# Nanobody interface design against a DUF4258 protein

The target was a DUF4258 domain-containing protein from Bacillota.

Target sequence: MLFDIDDIRRALQEDNIQWSGHVLTRMQQREIKVKDVIKCVLSGEIIEYYSSDYPFPSCLIAGRCDNDKVLHVVCSLGEGNVWMITAYYPNTNEWLEDFKTRRR

Starting nanobody, numbered sequentially like the target: QVQLVESGGGSVQAGGSLRLSCAASGSISSLKYMGWFRQAPGKEREGVAALVTGSGKTYYANSVKGRFTVSLDNAKNTVYLQMNSLKPEDTALYYCAADPEDIGFYLTKHAYDYWGQGTQVTVSA

Computed backbone of the complex, before any changes:
């Protein structure tokens, strides 16, 4: 089952967002702020879906944060919540310069 | 910090069995769950099985339920994947994964920080 970016944004508007310890730890280590993740989701687009993820399908969102860097956010949508799984700044080893297209 | 080393891969005829091992070392007391993922050429890495280290509760992908069993030997810090009734579609590079936080996403690859290098399983028709 596929959802779109508006489904995720609706959950954010309803304050139905869940932060895992995993994502918070990685954000702290990577100096990514909650506002950066929110900005990425509000301004970005879904670039990949992970339909086999459990318990809910998840997706990869690419969007810009405050310093005009591209941020990648992985989240899952289920039971009326958006679940933040991880966040990171993509690199060109894995992604083309648009940070939306995988190298191989 | 944490190292994961898989072993036990190999070639087997359909209907056969293999047992994979994943030995964990380093700061392993903090790990909350461990899992197995697999990736066939040209396909997305997918979750296979997972185990919560404290409770021993297990989770399986639908495609392997009833055929695969994940277990943990705390004394050896080793998680196992017993694979029975193997099929050609089980052919893949199998990875062990682990994470210090149990966030409830057991078969979600992005929920795991630590990964092994993988061990190849090949099932011939």

All structures and effects on binding described here were computed predictions rather than measurements.

## Around the target's Tyr50 and Tyr54

Step 1 changed the binder's Val52 to Ile in CDR2 and Thr108 to Ser in CDR3, and was predicted to diminish binding. Val52 had no stable contact, whereas Thr108 had rested against target Asp53 and hydrogen-bonded to the backbone of target Tyr54. Serine keeps the hydroxyl but lacks the methyl, which may have mattered. The variant could not be placed reliably.

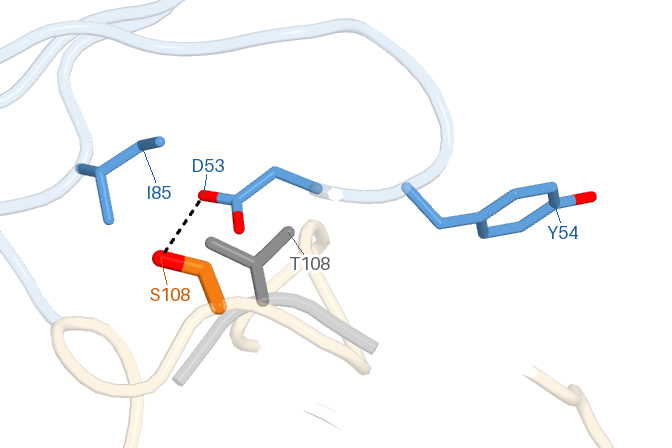
Thr108 to Ser near target Asp53 and Tyr54, with the old side chain gray, the new one orange and target residues blue. Dashes in these pictures mark polar contacts in a single prediction; only those that persist from model to model count as bonds in the text.

Step 2, Lys109 to Leu and His110 to Thr in CDR3, was strongly disfavored by the calculation. Both original residues had lain against target Tyr50, and the histidine also reached target Val74. The shorter replacements perhaps covered this surface poorly, though no dependable pose emerged.

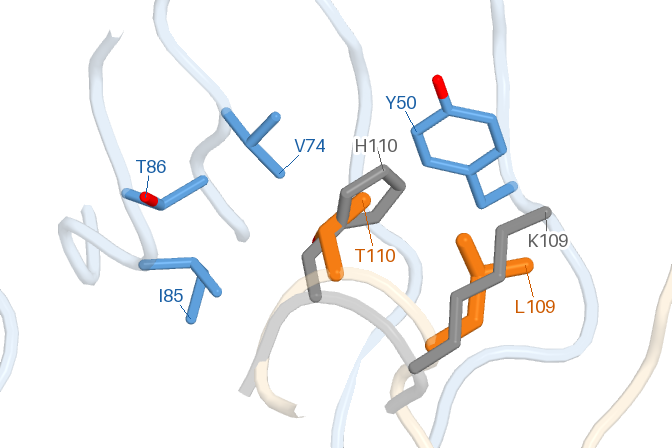
Lys109 to Leu and His110 to Thr beside target Tyr50 and Val74.

Step 3 combined Tyr59 to Arg in CDR2 with Phe105 to Ile in CDR3, and was predicted to destabilize the complex severely. Tyr59 had leaned on target Tyr54, while Phe105 had occupied a largely hydrophobic patch formed by target Pro55, Phe56, Ser76, Trp83 and Ile85. Removing both rings plausibly explained why the binding position became uncertain.

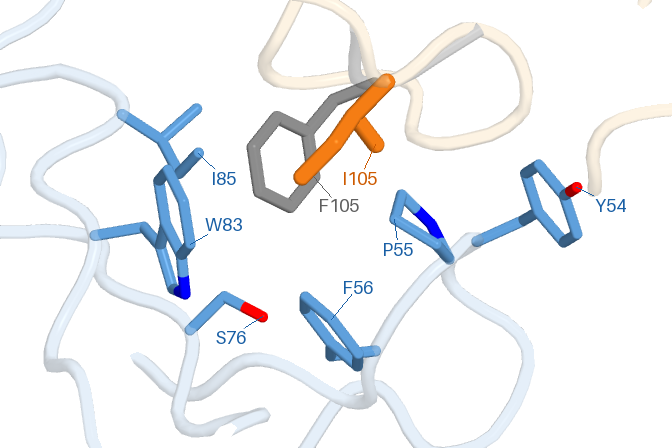
Phe105 to Ile, overlaid on the earlier pose, among target Pro55, Phe56, Trp83 and Ile85.

## The His22 helix and the adjoining strands

The calculation strongly disfavored step 4, which made Leu31 to Phe in CDR1 with Glu101 to Trp and Thr108 to Ser in CDR3. Leu31 had no lasting contact, Glu101 had touched target His22, and Thr108 again lost its methyl. With no credible pose, the blame could not be divided.

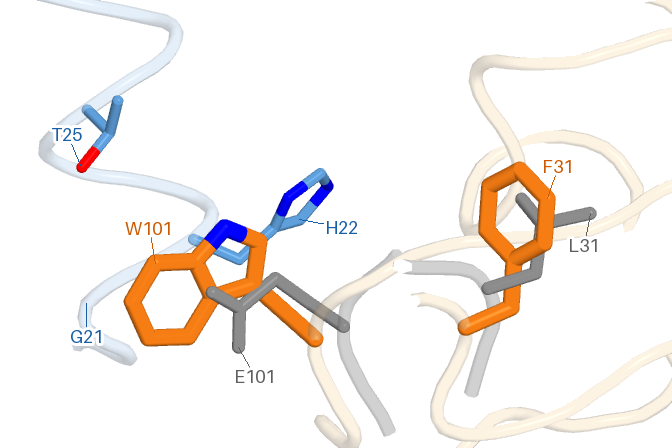
Glu101 to Trp and Leu31 to Phe, with target Gly21, His22 and Thr25.

Step 5 made Tyr59 to Phe, Glu101 to Gln and, also in CDR3, Ile103 to Ser, and was predicted to boost binding greatly. Neutral Gln101 kept the contact with target His22 and added Gly21. Phe59 only grazed target Tyr54, Ser103 only brushed target Ser20 and His22, and the binder's framework Glu44 gained a hydrogen bond to target Ser52. Removing a charge beside the helix may have helped, but no edit was isolated. All three were carried forward in the new best design so far.

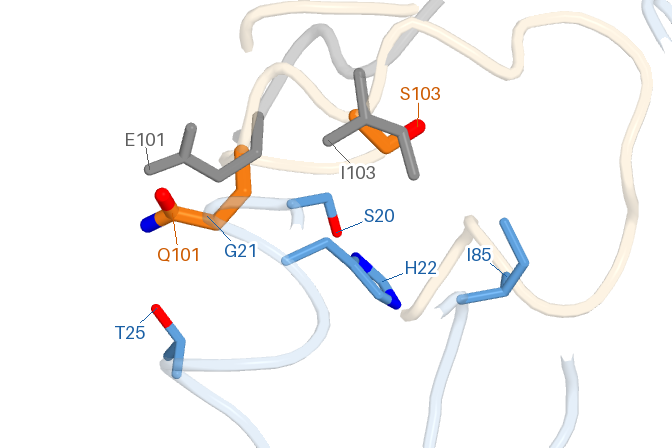
Glu101 to Gln and Ile103 to Ser near target Ser20, Gly21 and His22.

Step 6, Asp102 to Phe and His110 to Ser in CDR3, was predicted to diminish binding sharply. The binder's position 102 remained peripheral. His110 had contacted target Tyr50, Val74 and Thr86 and made a backbone hydrogen bond with target His22, but serine retained only Val74. It was probably too small to span these strands.

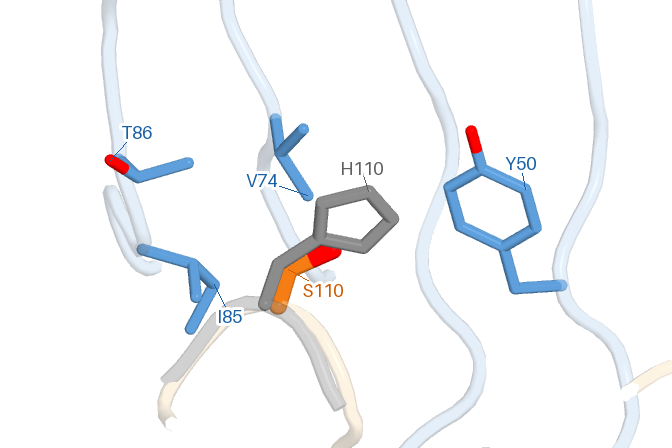
His110 to Ser facing target Tyr50, Val74 and Thr86.

Step 7, Asp99 to Ile and Tyr106 to Met in CDR3, left predicted binding essentially unchanged and was not kept. Ile99 traded a hydrogen bond to target His22 and a salt bridge to target Arg26 for packing against His22. Met106 and Phe59 both settled against target Tyr54, so added packing may have offset the lost polar bonds.

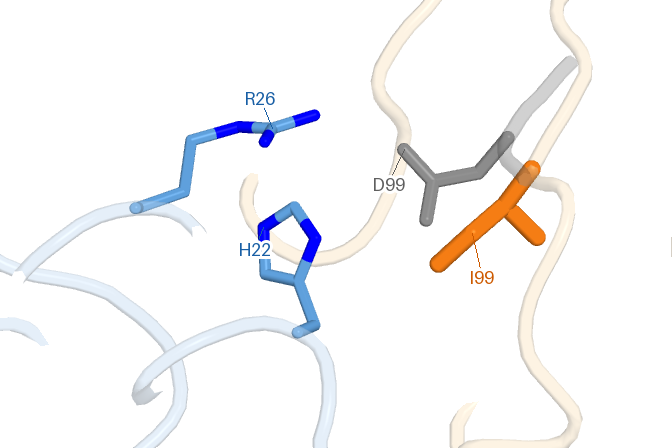
Asp99 to Ile beside target His22 and Arg26.

## The hydrophobic patch, Arg26 and the Asp53 loop

Step 8 brought Gly104 to Ala, Phe105 to Trp and Tyr112 to Val into CDR3, and was predicted to destabilize the complex greatly. Gly104 and Tyr112 had only skimmed target Pro55 and His22, respectively. Tryptophan may have been too large for the Phe105 site, or alanine may have restricted the loop, but the pose was too uncertain to tell.

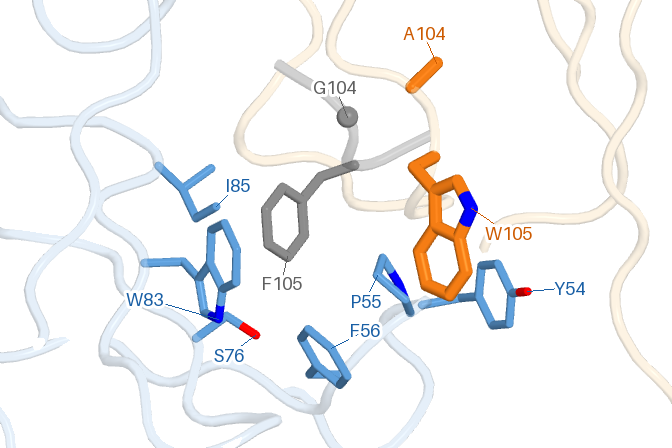
Phe105 to Trp and Gly104 to Ala, overlaid on the earlier pose, near target Pro55, Phe56 and Trp83.

In step 9, Asp99 to Tyr and Asp113 to Thr in CDR3 were strongly disfavored by the calculation. Both aspartates had formed salt bridges with target Arg26. Tyr99 hardly reached it, and Thr113 offered only a hydrogen bond. Since step 7 had tolerated losing Asp99, Arg26 seemed to need at least one acidic partner.

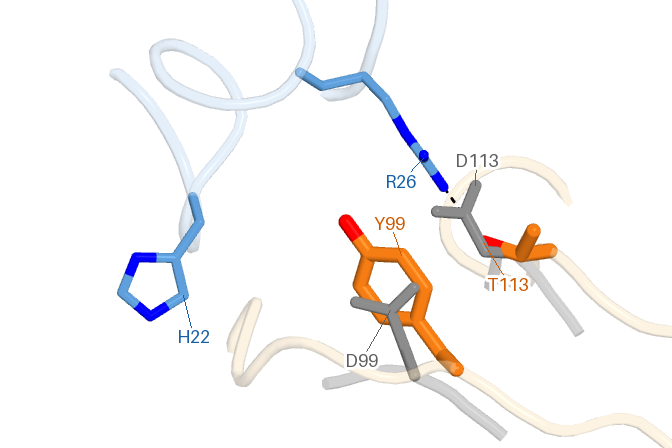
Asp99 to Tyr and Asp113 to Thr near target His22 and Arg26.

Step 10, Gln101 to Ile and Thr108 to Ile, was predicted to diminish binding. Ile101 contacted target His22 and Thr25 but left Gly21. Ile108 reached target Ile85 but, lacking a hydroxyl, lost the hydrogen bond to target Tyr54. The backbone bond between binder Leu107 and Tyr54 also disappeared, suggesting that extra hydrophobic contact did not replace this polar anchoring.

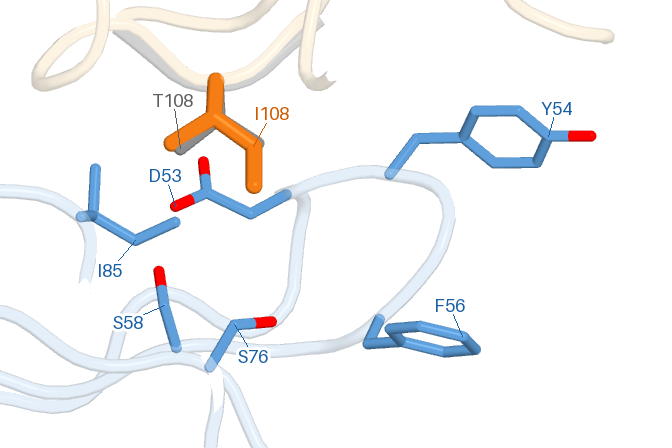
Thr108 to Ile among target Asp53, Tyr54 and Ile85.

A large drop in predicted binding followed step 11: Gln101 to Leu, Ser103 to Ile and Thr108 to Ser. These edits made two positions near target His22 hydrophobic and trimmed the residue beside target Asp53. As in the earlier Ser108 variants, no reliable pose emerged, although the accompanying edits could have contributed.

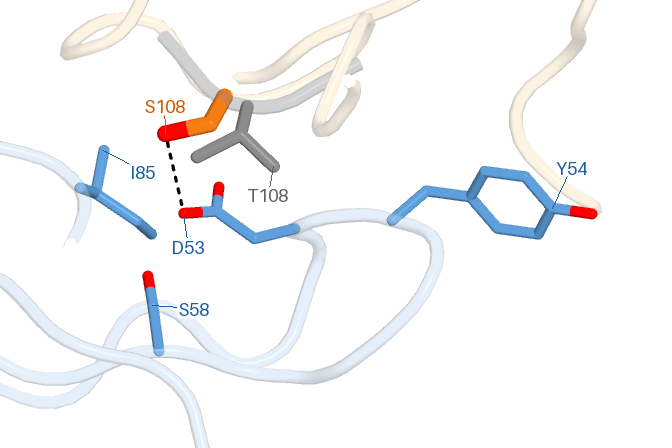
Thr108 to Ser beside target Asp53, Tyr54 and Ser58.

## The Tyr50 strand and its neighboring loop

Step 12 made Asp99 to Val, His110 to Tyr and Ala111 to Leu in CDR3, and was strongly disfavored by the calculation. Tyr110 kept the strand contacts and hydrogen-bonded to target Tyr50, while Leu111 pressed against target His22 and Ile85. However, Val99 lost steady contact, Thr108 lost its hydrogen bond, and binder Glu44 approached the like-charged target Glu48. The bulkier residues may have shifted the binder.

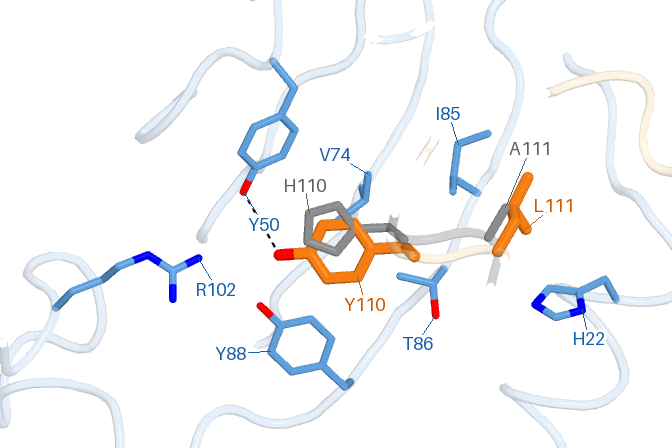
His110 to Tyr and Ala111 to Leu near target His22, Tyr50 and Ile85.

Step 13, Lys109 to Arg and Tyr112 to Thr, was predicted to destabilize the complex. Lys109 had lain along target Tyr50 and formed a salt bridge with target Asp53, whereas arginine merely grazed Asp53. Position 112 stayed marginal, and Asp99 lost its salt bridge to target Arg26. Keeping the positive charge was apparently not enough.

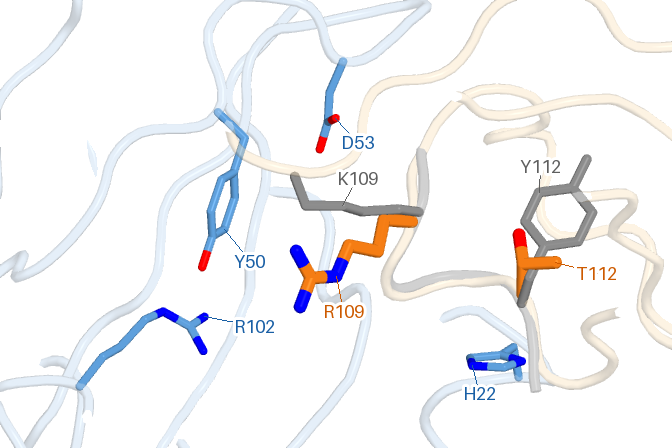
Lys109 to Arg and Tyr112 to Thr, with target His22, Tyr50 and Asp53.

The calculation disfavored step 14, Pro100 to Arg and Thr108 to Ser in CDR3. Neither residue at position 100 made steady contact. Ser108 hydrogen-bonded to target Asp53 instead of Tyr54, and Leu107 lost its backbone bond to Tyr54. Threonine's branch may have oriented the hydroxyl, although removing the proline could also have loosened the loop.

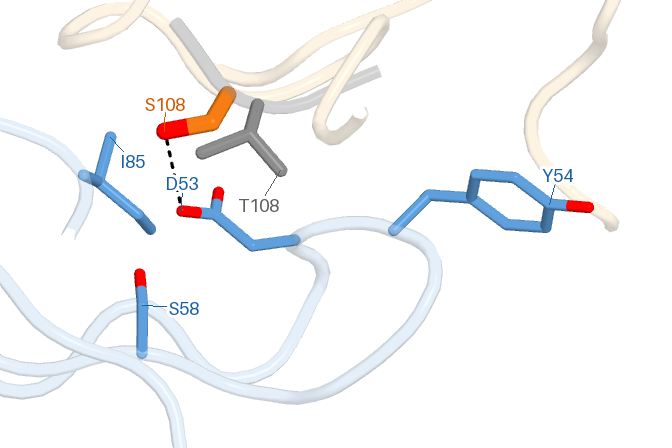
Thr108 to Ser near target Asp53, Tyr54 and Ile85.

## From Gly21 and His22 to Tyr54 and Pro55

Step 15, Gln101 to Pro and Leu107 to Gln in CDR3, was predicted to diminish binding severely and gave no trustworthy pose. Gln101 had contacted target Gly21 and His22, and Leu107 had both covered target Tyr54 and bonded to its backbone. Proline may have distorted the loop, while polar glutamine was probably a poorer partner for the ring.

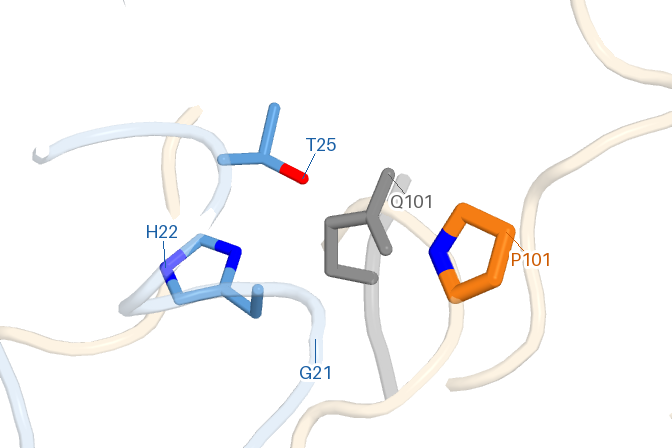
Gln101 to Pro beside target Gly21, His22 and Thr25.

Step 16, Gln101 to Trp and Tyr106 to Pro, was predicted to boost binding. The broad indole covered target Gly21, His22 and Thr25. Pro106 packed against target Tyr54, which Tyr106 had only brushed, and Phe59 also closed onto it. Better coverage and a stiffer loop may both have helped. Trp101 had fared badly in step 4, so its effect probably depended on the other residues present. Both edits joined the best design so far.

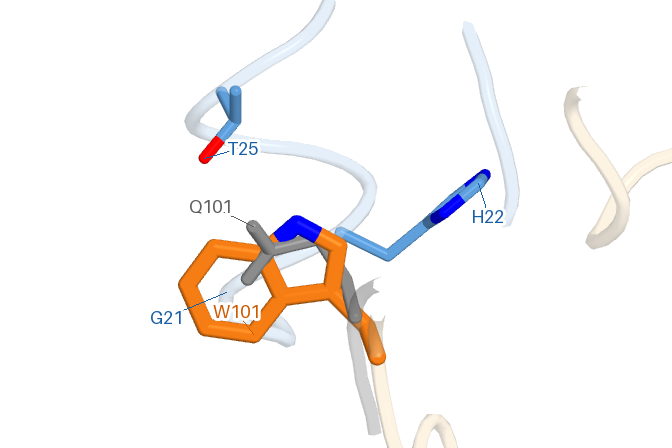
Gln101 to Trp against target Gly21, His22 and Thr25.

Step 17 made Phe59 to Ile, Pro106 to Ser and Tyr112 to Phe, and was predicted to destabilize the complex greatly. Phe59 and Pro106 had both contacted target Tyr54. Tyr112 had bonded to target Arg26 through backbone, which phenylalanine could in principle preserve. Poorer packing around Tyr54 was therefore a plausible cause, though the variant could not be positioned reliably.

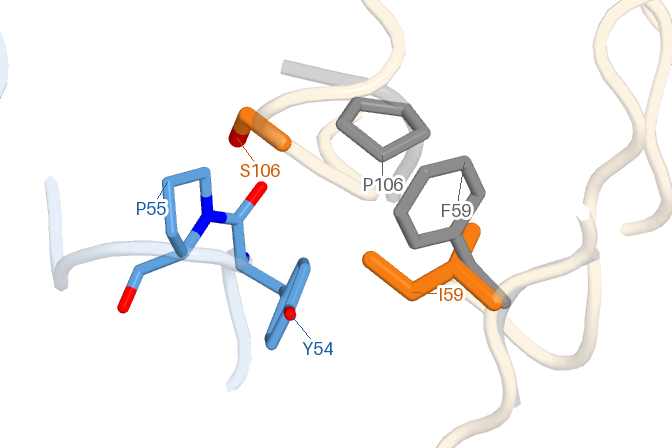
Pro106 to Ser and Phe59 to Ile, overlaid on the earlier pose, beside target Tyr54 and Pro55.

Step 18, Phe59 to Ser and Phe105 to Val, was strongly disfavored by the calculation. As in step 3, rings were removed from both target Tyr54 and the hydrophobic patch, and no convincing pose remained. The smaller side chains probably left both surfaces poorly covered.

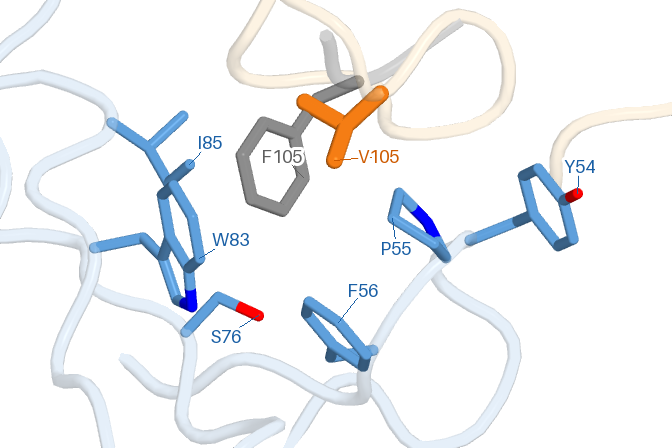
Phe105 to Val, overlaid on the earlier pose, among target Pro55, Phe56, Trp83 and Ile85.

Predicted binding fell steeply in step 19, Phe105 to Ala and Ala111 to Leu. Alanine presumably left the hydrophobic patch empty, while leucine added bulk where Ala111 had lightly touched target His22 and Ile85. Like every other variant lacking Phe105, this one had no dependable pose.

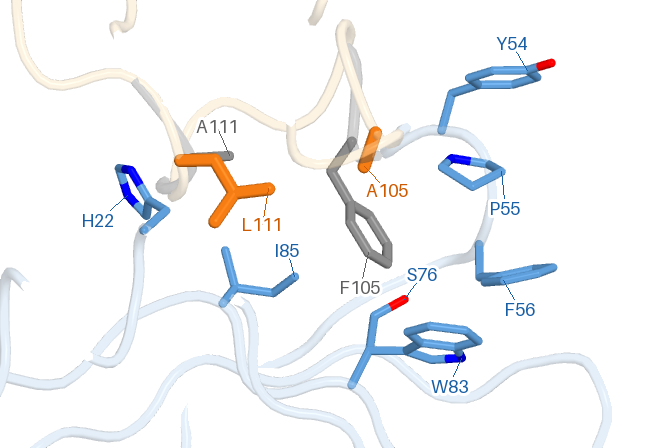
Phe105 to Ala and Ala111 to Leu, overlaid on the earlier pose, near target His22, Phe56 and Ile85.

## The whole interface

The best design overall came from step 16 and carried Tyr59 to Phe, Glu101 to Trp, Ile103 to Ser and Tyr106 to Pro. It was predicted to bind far better than the start, with a confidently modelled interface.

Final sequence: QVQLVESGGGSVQAGGSLRLSCAASGSISSLKYMGWFRQAPGKEREGVAALVTGSGKTFYANSVKGRFTVSLDNAKNTVYLQMNSLKPEDTALYYCAADPWDSGFPLTKHAYDYWGQGTQVTVSA

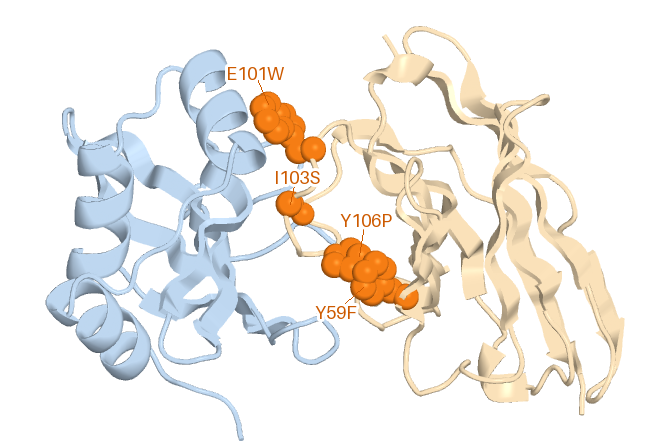
The final complex, with the target pale blue, the binder pale orange and side chains that differ from the start as orange spheres.

Because edits always came in groups, preferences at single positions remained inferences. The predictions favored a binder with Phe105 in the target's Pro55, Phe56, Trp83 and Ile85 patch, and with Phe59, Pro106 and Leu107 around target Tyr54, whose backbone bonded to Thr108. They favored Lys109 and His110 over target Tyr50, broad, neutral Trp101 on the His22 helix alongside small Ser103, and an acidic partner such as Asp113 for target Arg26. The changes to avoid were resizing Phe105, removing the ring at position 59, replacing Thr108 or His110, enlarging Ala111, and taking both aspartates away from the target's Arg26.